The target is a transcriptional regulator of the XRE family from Alphaproteobacteria, possibly one domain of it: MTIILDTKAVPIGSGNLAQNNNAENSDTQLKAWIVSHIARSMESRGLSQTKAAEIMGLKQPDLSAVLNGKFSGYSAERLARCLSALGNEVKLVVTGAEGSQDSFALGAF

The starting antibody Fv, VH and then VL, each chain numbered sequentially from its own first residue: VH: QVQLVQSGAEVKKPGASVKVSCKASGYTFTESSMHWVRQAPGQGLEWIGEFFIGISFTNYNEKFKSKATMTVDTSTNTAYMELSSLRSEDTAVYYCASMVFYDDDSFSQYWGQGTLVTVSS VL: DIQMTQSPSSLSASVGDRVTITCSASSSVSSLYWYQQKPGKAPKLLIYDTSKLQSGVPSRFSGSGSGTDYTFTISSLQPEDIATYYCQQRYGLPYTFGQGTKVEIK

A model of the two together, with the target as the first chain:
Amino acid sequence: MTIILDTKAVPIGSGNLAQNNNAENSDTQLKAWIVSHIARSMESRGLSQTKAAEIMGLKQPDLSAVLNGKFSGYSAERLARCLSALGNEVKLVVTGAEGSQDSFALGAF
Amino acid sequence: QVQLVQSGAEVKKPGASVKVSCKASGYTFTESSMHWVRQAPGQGLEWIGEFFIGISFTNYNEKFKSKATMTVDTSTNTAYMELSSLRSEDTAVYYCASMVFYDDDSFSQYWGQGTLVTVSS
Amino acid sequence: DIQMTQSPSSLSASVGDRVTITCSASSSVSSLYWYQQKPGKAPKLLIYDTSKLQSGVPSRFSGSGSGTDYTFTISSLQPEDIATYYCQQRYGLPYTFGQGTKVEIK
Repeated sequence: MTIILDTKAVPIGSGNLAQNNNAENSDTQLKAWIVSHIARSMESRGLSQTKAAEIMGLKQPDLSAVLNGKFSGYSAERLARCLSALGNEVKLVVTGAEGSQDSFALGAF
Repeated sequence: QVQLVQSGAEVKKPGASVKVSCKASGYTFTESSMHWVRQAPGQGLEWIGEFFIGISFTNYNEKFKSKATMTVDTSTNTAYMELSSLRSEDTAVYYCASMVFYDDDSFSQYWGQGTLVTVSS
Repeated sequence: DIQMTQSPSSLSASVGDRVTITCSASSSVSSLYWYQQKPGKAPKLLIYDTSKLQSGVPSRFSGSGSGTDYTFTISSLQPEDIATYYCQQRYGLPYTFGQGTKVEIK
């Protein structure tokens, strides 16, 4: 599954932080969106927290904290590379004002 | 023992709203996702959406984005789905289903008993 | 949306028969889930990630496949296996189900 990290596209049709959530800044929204893909990848593959953490290079308690919303201490890059480690293709996409596009693939660590 | 217990059957008129509840017990609610699925009489299964509870993140089937609103109350371990502007074609059994991320080597899926919503004039 | 087409829509077989159900996706998916649903009951997960058996599910159930073509097999049909079976892809949103296959005993 190819996942595109494009901040202009994040809010539309791809999912959102639920109403009445206290996470209000764009950094938190981006991280939550990335973590939602980690969770989706785990569900799609039927991975336990222990198996997923091993693949991602995390300790299982750290993944548990992330899945419980305690991800502010992680950079978006760190979380995105964890997502890549689960077998996803993760890219940064830049669309210029004139409509040109360029991209950079984020690999696993 | 894990249970998902849904609210009882509802009969509604076109244009009304309904809110279906799904109370979870026997597992850590915030380490799960809650899914909603419907099944019209004699028909197949249709996915409505998912709520990743620990991160408060939702994805909806675009077909249902203006019809369904999913919420949770973590103090009561209860998920809700509200259906608005009901029409006769919304008559279905509505299921909640949980995907649980255990901290051991196990993965589990649990289903509620279903809630029949009947929309008729 | 990724459409999932099951074949056959229904079948009738004898106890002890091998039963095969196929599920075809309109575009490549990475894995499938298989469900059993008995009348008046919620679906029950049998197979996840294409071929992995859920805990407590009898070993006569199996799954295989890749890309767009997937197969679900009951190696020796039992009376308690009368049900409708559904595949589901969880690769892309929305997560779509096949239309179902009704399995009956002759």

Every structure and every outcome below is computed, not measured: the effect of each sequence change is read from how a structure prediction model scores the interface.

## Variant 1: VH Phe51Leu

This variant makes one change in CDR-H2, VH Phe51Leu, and it is computed to be neutral, so the incumbent stays. In the incumbent, Phe51 packs against target Ala18. Leu51 is smaller and has no steady contact with the target. Ala18 offers only a small nonpolar surface, which probably explains why so little depends on this aromatic ring.

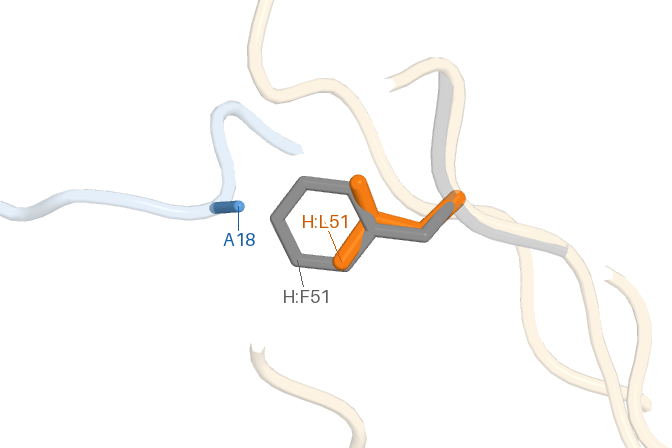
VH Phe51Leu near target Ala18, with the old side chain in gray, the new one in orange and the target in blue. In every panel, a dashed line is a polar contact in that particular model; only those that persist from model to model count as bonds in the text.

## Variant 2: VH Ile55Ser with VL Tyr91Asn

Two changes come together here, VH Ile55Ser in CDR-H2 and VL Tyr91Asn in CDR-L3. The variant is far inferior by the score and is dropped. Ile55 sits against target Val35, Ser36, Leu67 and Phe71, whereas Ser55 makes only weak contact there. VL Tyr91 loses its packing against target Met1. A small polar serine is probably a poor match for a largely nonpolar patch, but the pair is not separated here.

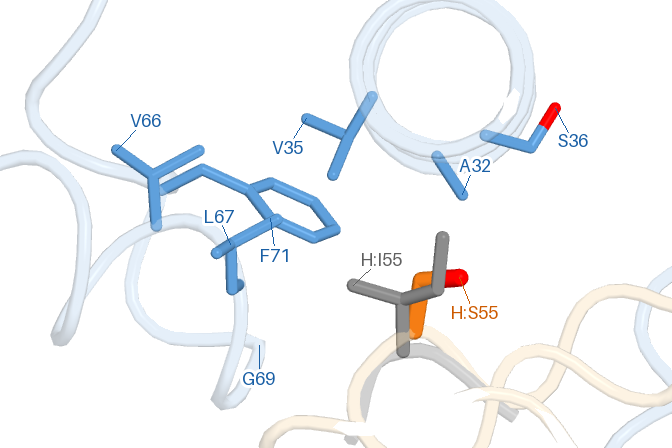
VH Ile55Ser, with target Ala32, Val35, Ser36, Val66, Leu67, Gly69 and Phe71.

## Variant 3: VH Phe57Ala with VL Arg90Lys

VH Phe57Ala, in CDR-H2, is combined with VL Arg90Lys, in CDR-L3. By the score this variant is inferior, and the incumbent is kept. Phe57 packs against target Gly15, Asn16, Leu17, Ala32, Trp33 and Ser36; Ala57 keeps only slight contact with Ser14 and Ser36. VL Lys90 retains the salt bridge to target Glu43, as its positive charge allows. The lost bulk at VH 57 is therefore the likelier cause, though the variant does not prove it.

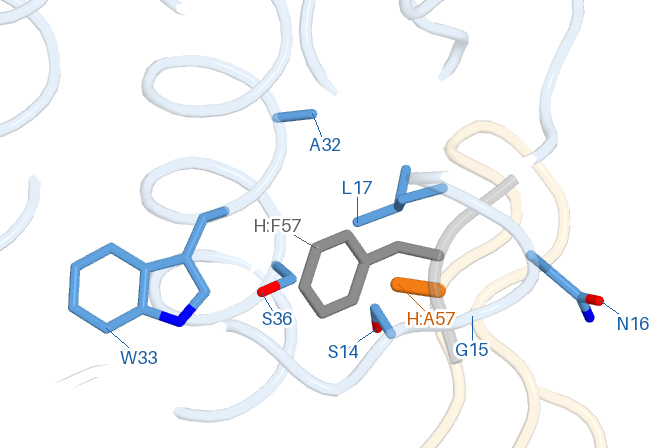
VH Phe57Ala, with target Ser14, Gly15, Asn16, Leu17, Ala32, Trp33 and Ser36.

## Variant 4: VH Ser33Asn with VL Tyr33Gln

The same position number changes in both chains: VH Ser33Asn in CDR-H1 and VL Tyr33Gln in CDR-L1. The pair is computed to be neutral, and neither change is carried forward. VH Asn33 keeps the hydrogen bond that Ser33 makes to target Glu43 and adds packing against it. The side chain of VL Tyr33 bonds to the backbone of Glu43, and Gln33 gives that up. A gain in one chain may offset a loss in the other.

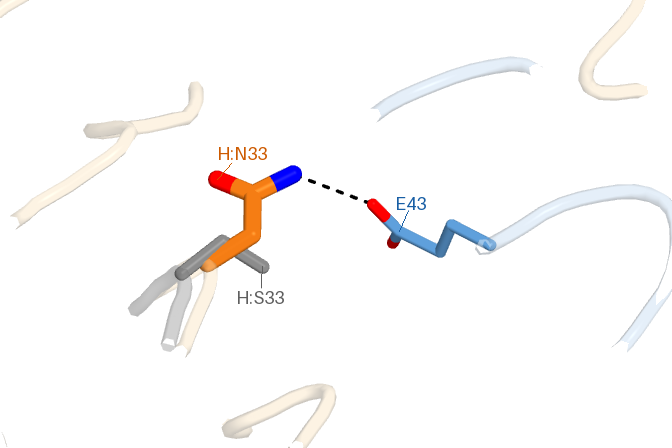
VH Ser33Asn beside target Glu43.

## Variant 5: VH Asp104Ile

A single change in CDR-H3, VH Asp104Ile, swaps an acidic residue for a nonpolar one. The score puts it level with the incumbent, which stays. Asp104 has only slight contact with target Thr50. Ile104 packs against Gln60 and gains several hydrogen bonds around Ser48, Gln49 and Thr50, all through its own backbone. Those extra contacts bring no predicted benefit, and the model gives no clear reason why.

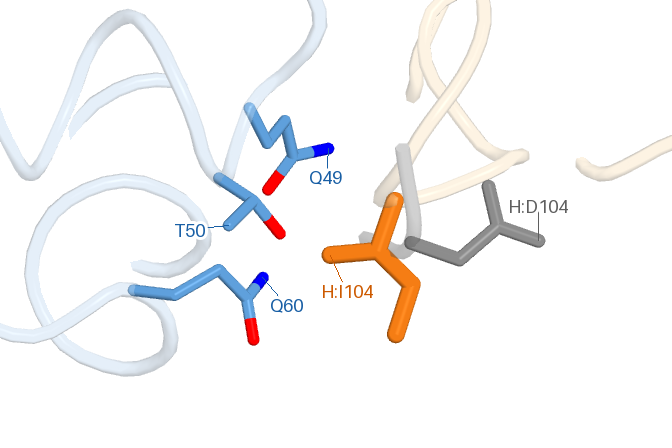
VH Asp104Ile, with target Gln49, Thr50 and Gln60.

## Variant 6: VH Gly54Tyr with VH Phe57Ala

Both changes lie in CDR-H2: VH Gly54Tyr adds a large ring and VH Phe57Ala removes one. Together they are computed to be strongly unfavorable, and the incumbent remains. Gly54 shares a backbone-to-backbone hydrogen bond with target Gly69, and Phe57 has the broad packing described above. The model cannot place this variant reliably, so its new contacts are not worth reading. Bulk at 54 may clash with so close an approach, but the two effects are not isolated.

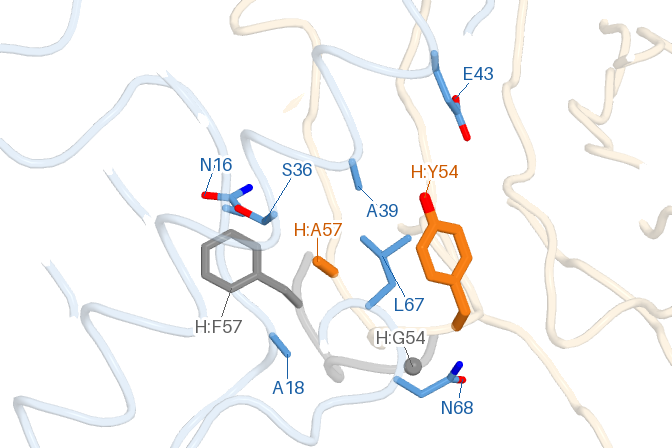
VH Gly54Tyr and Phe57Ala, with target Asn16, Ala18, Ser36, Ala39, Glu43, Leu67 and Asn68.

## Variant 7: VH Ser56Leu

VH Ser56Leu, again in CDR-H2, is a lone change from a small polar side chain to a larger nonpolar one. It is neutral by the score and is not adopted. Ser56 meets target Ala18 through a hydrogen bond between the two backbones, and Leu56 keeps it. Since the bond does not use the side chain, the swap plausibly costs little.

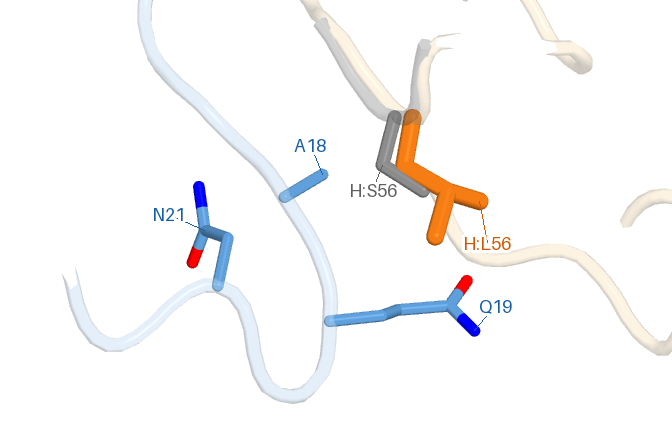
VH Ser56Leu, with target Ala18, Gln19 and Asn21.

## Variant 8: VH Tyr102His with VL Leu93Asn

VH Tyr102His, in CDR-H3, is paired with VL Leu93Asn, in CDR-L3. The variant scores about as well as the incumbent, which is retained. Position 102 holds target Gln49 by a backbone-to-backbone hydrogen bond, and histidine preserves it. VL Leu93 packs against target Arg40, while Asn93 instead forms a hydrogen bond to Ser14. Plausibly, one modest contact simply replaces another at the light-chain position.

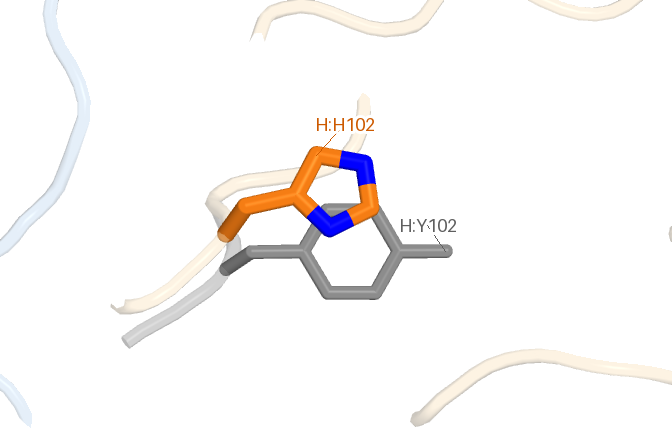
VH Tyr102His, where no target residue is close enough to be drawn.

## Variant 9: VH Phe57Ile

Position 57 of VH returns, alone this time, as Phe57Ile. The change is computed to be neutral, so phenylalanine stays. Ile57 still packs against target Gly15, Leu17, Ala32 and Ser36, though it loses Asn16 and Trp33. A branched nonpolar side chain probably fills enough of this site to stand in for the ring.

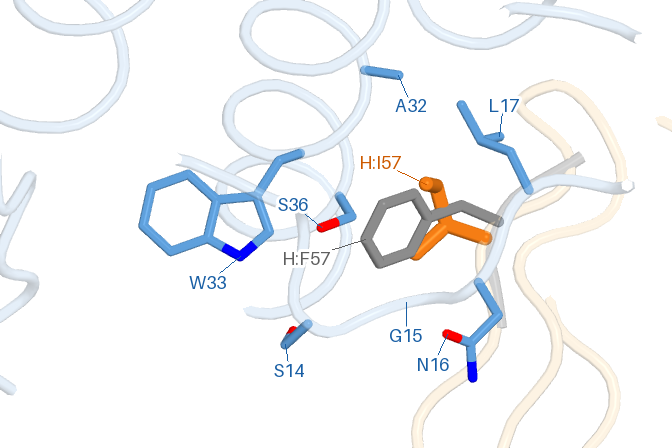
VH Phe57Ile, with target Ser14, Gly15, Asn16, Leu17, Ala32, Trp33 and Ser36.

## Variant 10: VH Phe57Tyr, VH Phe107Leu and VL Gly92Asp

Three changes are made at once: VH Phe57Tyr in CDR-H2, VH Phe107Leu in CDR-H3 and VL Gly92Asp in CDR-L3. As a set they match the incumbent by the score, and none is kept. Tyr57 preserves every packing contact of Phe57, Leu107 still covers target Gly46, and VL residue 92 stays on the fringe near Arg40. Similar size and character at the two heavy-chain positions is a likely reason for the small effect.

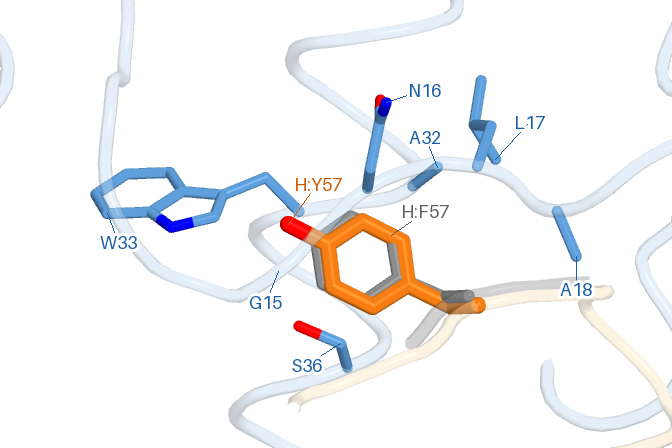
VH Phe57Tyr, with target Gly15, Asn16, Leu17, Ala18, Ala32, Trp33 and Ser36.

## Variant 11: VH Phe57Lys with VH Phe107Gln

Here the same two heavy-chain positions become polar, as VH Phe57Lys and VH Phe107Gln. The variant is inferior by the score, and the incumbent holds. Lys57 keeps only target Trp33 and Ser36 of the six residues that Phe57 touches, and Gln107 loses its steady contact with Gly46. A charged chain is probably a poor substitute for a ring on this mostly nonpolar surface, although either change could be responsible.

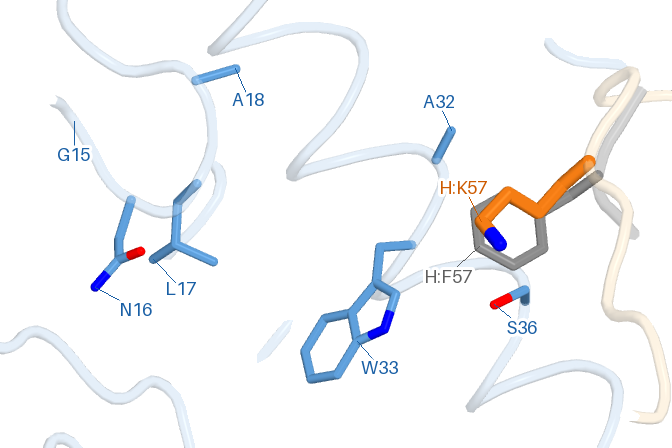
VH Phe57Lys, with target Gly15, Asn16, Leu17, Ala18, Ala32, Trp33 and Ser36.

## Variant 12: VH Phe52Leu with VH Gly54Val

Two CDR-H2 changes, VH Phe52Leu and VH Gly54Val, make up this variant. It is computed to be strongly unfavorable and is discarded. Phe52 packs against target Ser36, Ala39, Arg40 and Glu43, and Gly54 has its backbone bond to Gly69. The variant has no dependable predicted placement, so the damage cannot be traced contact by contact. Added bulk at 54 is one suspect, and the change at 52 remains another.

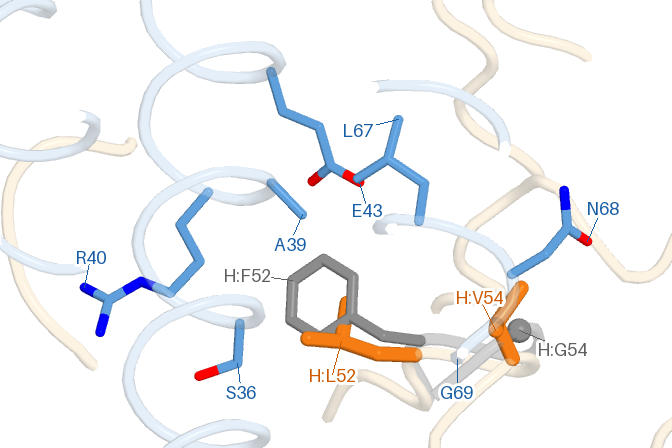
VH Phe52Leu and Gly54Val laid onto the earlier design's pose, with target Ser36, Ala39, Arg40, Glu43, Leu67, Asn68 and Gly69.

## Variant 13: VH Ser33Thr, VL Tyr33Phe and VL Leu93Arg

This variant joins VH Ser33Thr in CDR-H1 to VL Tyr33Phe in CDR-L1 and VL Leu93Arg in CDR-L3. The score shows no real difference, and the incumbent continues. VH Thr33 keeps the hydrogen bond to target Glu43. VL Phe33 lacks tyrosine's hydroxyl and loses the bond to Glu43's backbone, while VL Arg93 lies near target Arg40, a pairing of like charges. Why these apparent losses cost nothing is not clear from the contacts.

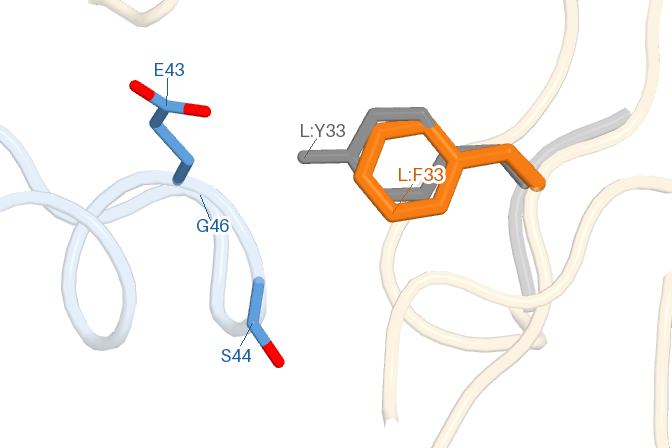
VL Tyr33Phe, with target Glu43, Ser44 and Gly46.

## Variant 14: VH Phe101Asn, VL Tyr48Met and VL Arg90Gly

The changes are VH Phe101Asn in CDR-H3, VL Tyr48Met in the framework and VL Arg90Gly in CDR-L3. Together they are computed to be neutral, and none is carried on. Phe101 packs against target Ala39, Met42, Glu43 and Gln49; Asn101 instead uses its side chain to bond to the backbones of Leu47 and Gln49. VL Met48 still covers Gly46. VL Gly90 cannot form the salt bridge to Glu43, but VH Glu50 gains one to Arg40, which may compensate.

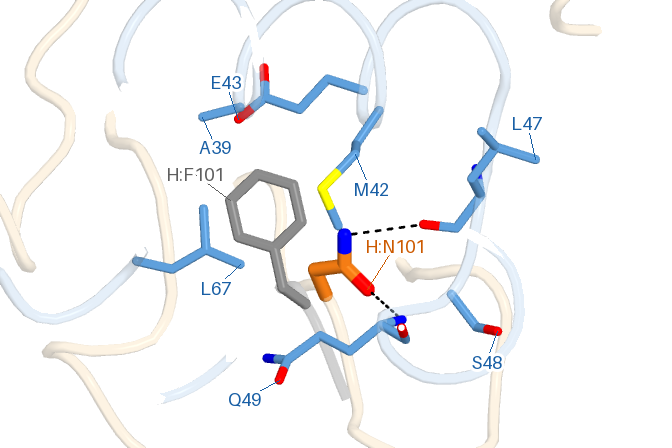
VH Phe101Asn, with target Ala39, Met42, Glu43, Leu47, Ser48, Gln49 and Leu67.

## Variant 15: VH Glu31Asn

One change in CDR-H1, VH Glu31Asn, replaces an acidic side chain with a neutral polar one. It is superior by the score, and the variant becomes the new incumbent. Glu31 has hydrogen bonds to target Gln49, Ser64 and Asn68; Asn31 keeps only the one to Asn68. The contact count therefore does not explain the gain. One possibility is that a negative charge is poorly repaid by partners that are all uncharged.

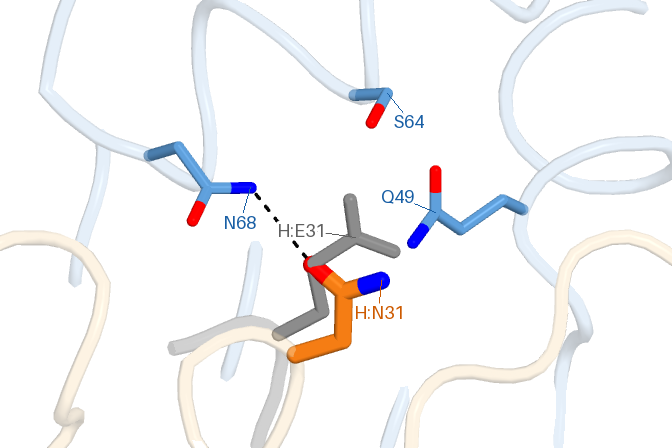
VH Glu31Asn, with target Gln49, Ser64 and Asn68.

## Variant 16: VH Phe52Ile, VH Phe57Tyr and VL Tyr91Asn

On top of Asn31, this variant adds VH Phe52Ile and VH Phe57Tyr in CDR-H2 and VL Tyr91Asn in CDR-L3. The combination is computed to be favorable, and all three changes join the incumbent. Ile52 keeps target Ser36 and Ala39 but gives up Arg40 and Glu43. Tyr57 holds all six of Phe57's packing partners, and VL Asn91 makes only light contact. A nonpolar Ile52 plausibly suits Ala39, yet the gain belongs to the set.

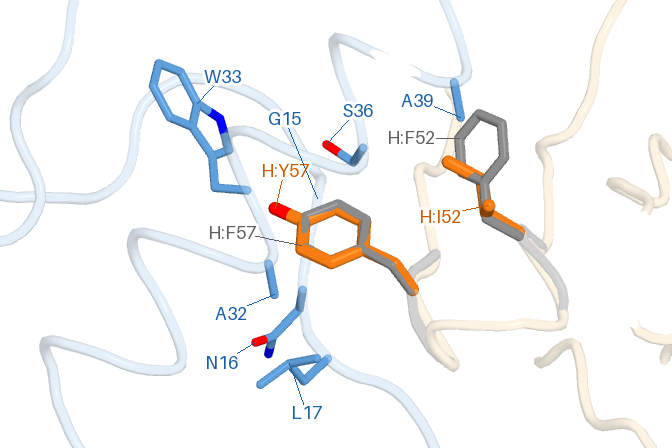
VH Phe52Ile and Phe57Tyr, with target Gly15, Asn16, Leu17, Ala32, Trp33, Ser36 and Ala39.

## Variant 17: VH Gln109Tyr with VL Gly92Ile

VH Gln109Tyr, at the end of CDR-H3, is paired with VL Gly92Ile in CDR-L3. The pair is superior by the score, and both changes are carried forward. Neither new side chain does much directly: Tyr109 has slight contact with target Glu43, and VL Ile92 stays near Arg40 as Gly92 does. Elsewhere, VH Glu50 now packs against Arg40 and VH Phe101 against Gly46, while Asn31 loses its bond to Asn68. The benefit may be indirect, and the contacts do not settle it.

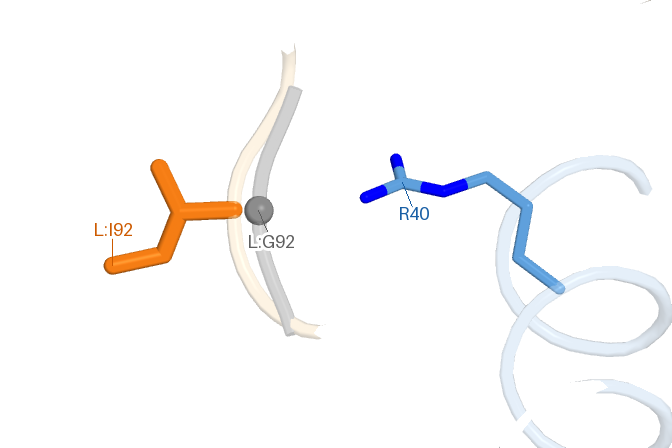
VL Gly92Ile beside target Arg40.

## Variant 18: VL Tyr95Glu

A single CDR-L3 change, VL Tyr95Glu, is tested on the updated incumbent. It is computed to be neutral, and tyrosine stays. Tyr95 has a hydrogen bond to target Arg40, which Glu95 replaces with a salt bridge, as opposite charges permit. Meanwhile VL Tyr48 and Asp49 lose their packing against Arg45, which may cancel the gain.

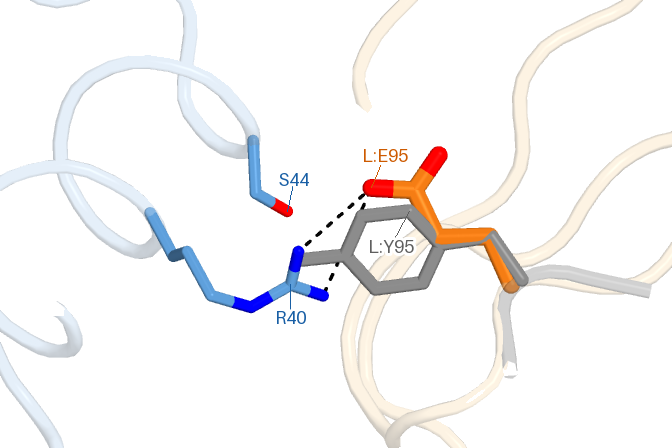
VL Tyr95Glu, with target Arg40 and Ser44.

## The overall best

The best design is the incumbent after VH Gln109Tyr and VL Gly92Ile. It carries six changes, VH Glu31Asn, Phe52Ile, Phe57Tyr and Gln109Tyr with VL Tyr91Asn and Gly92Ile, and is far superior to the starting design by the score: VH: QVQLVQSGAEVKKPGASVKVSCKASGYTFTNSSMHWVRQAPGQGLEWIGEFIIGISYTNYNEKFKSKATMTVDTSTNTAYMELSSLRSEDTAVYYCASMVFYDDDSFSYYWGQGTLVTVSS VL: DIQMTQSPSSLSASVGDRVTITCSASSSVSSLYWYQQKPGKAPKLLIYDTSKLQSGVPSRFSGSGSGTDYTFTISSLQPEDIATYYCQQRNILPYTFGQGTKVEIK

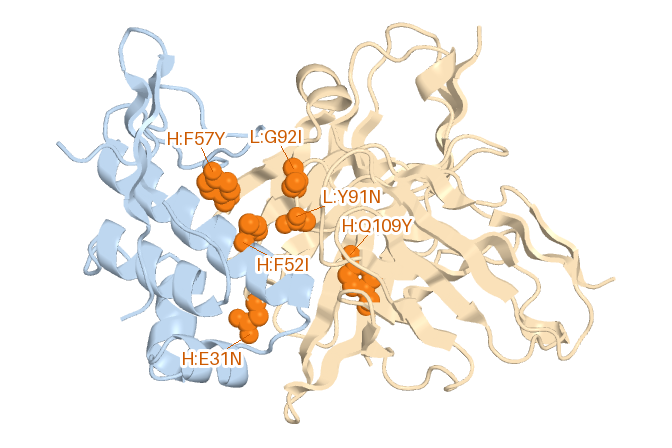
The whole final complex, with the target in pale blue, the binder in pale orange and the side chains that differ from the start as orange spheres.

## What this target wants from a binder

The predictions favor a CDR-H2 that lays nonpolar side chains on the target's helices. VH 57 carries much of this: it wants a sizeable nonpolar or aromatic residue, since Phe, Tyr and Ile all serve, while Ala and Lys appear only in variants that lose. VH 55 favors Ile against Val35 and Leu67. Ser55 fails badly alongside VL Tyr91Asn, but that light-chain change later sits in a winning set, so serine is the likelier fault. At VH 52, Ile belongs to a favorable set and Leu to a poor one, which leaves the position itself unresolved.

Glycine looks safest at VH 54, beside target Gly69; Tyr and Val there both occur in strongly unfavorable pairs, though never alone. VH 31 gives the cleanest lesson: neutral Asn is predicted to beat acidic Glu near Gln49, Ser64 and Asn68.

Around target Glu43 and Arg40, complementary charge and polarity make sense, as with VL Arg90 and Tyr95, but no single contact proves essential, and even VL Gly90 is tolerated in company. VH 33, 51, 56, 102 and 104 and VL 33 and 93 also accept the substitutions tried. The things to avoid are lost bulk or added charge at VH 57, a small polar residue at VH 55 and, more tentatively, any side chain at VH 54.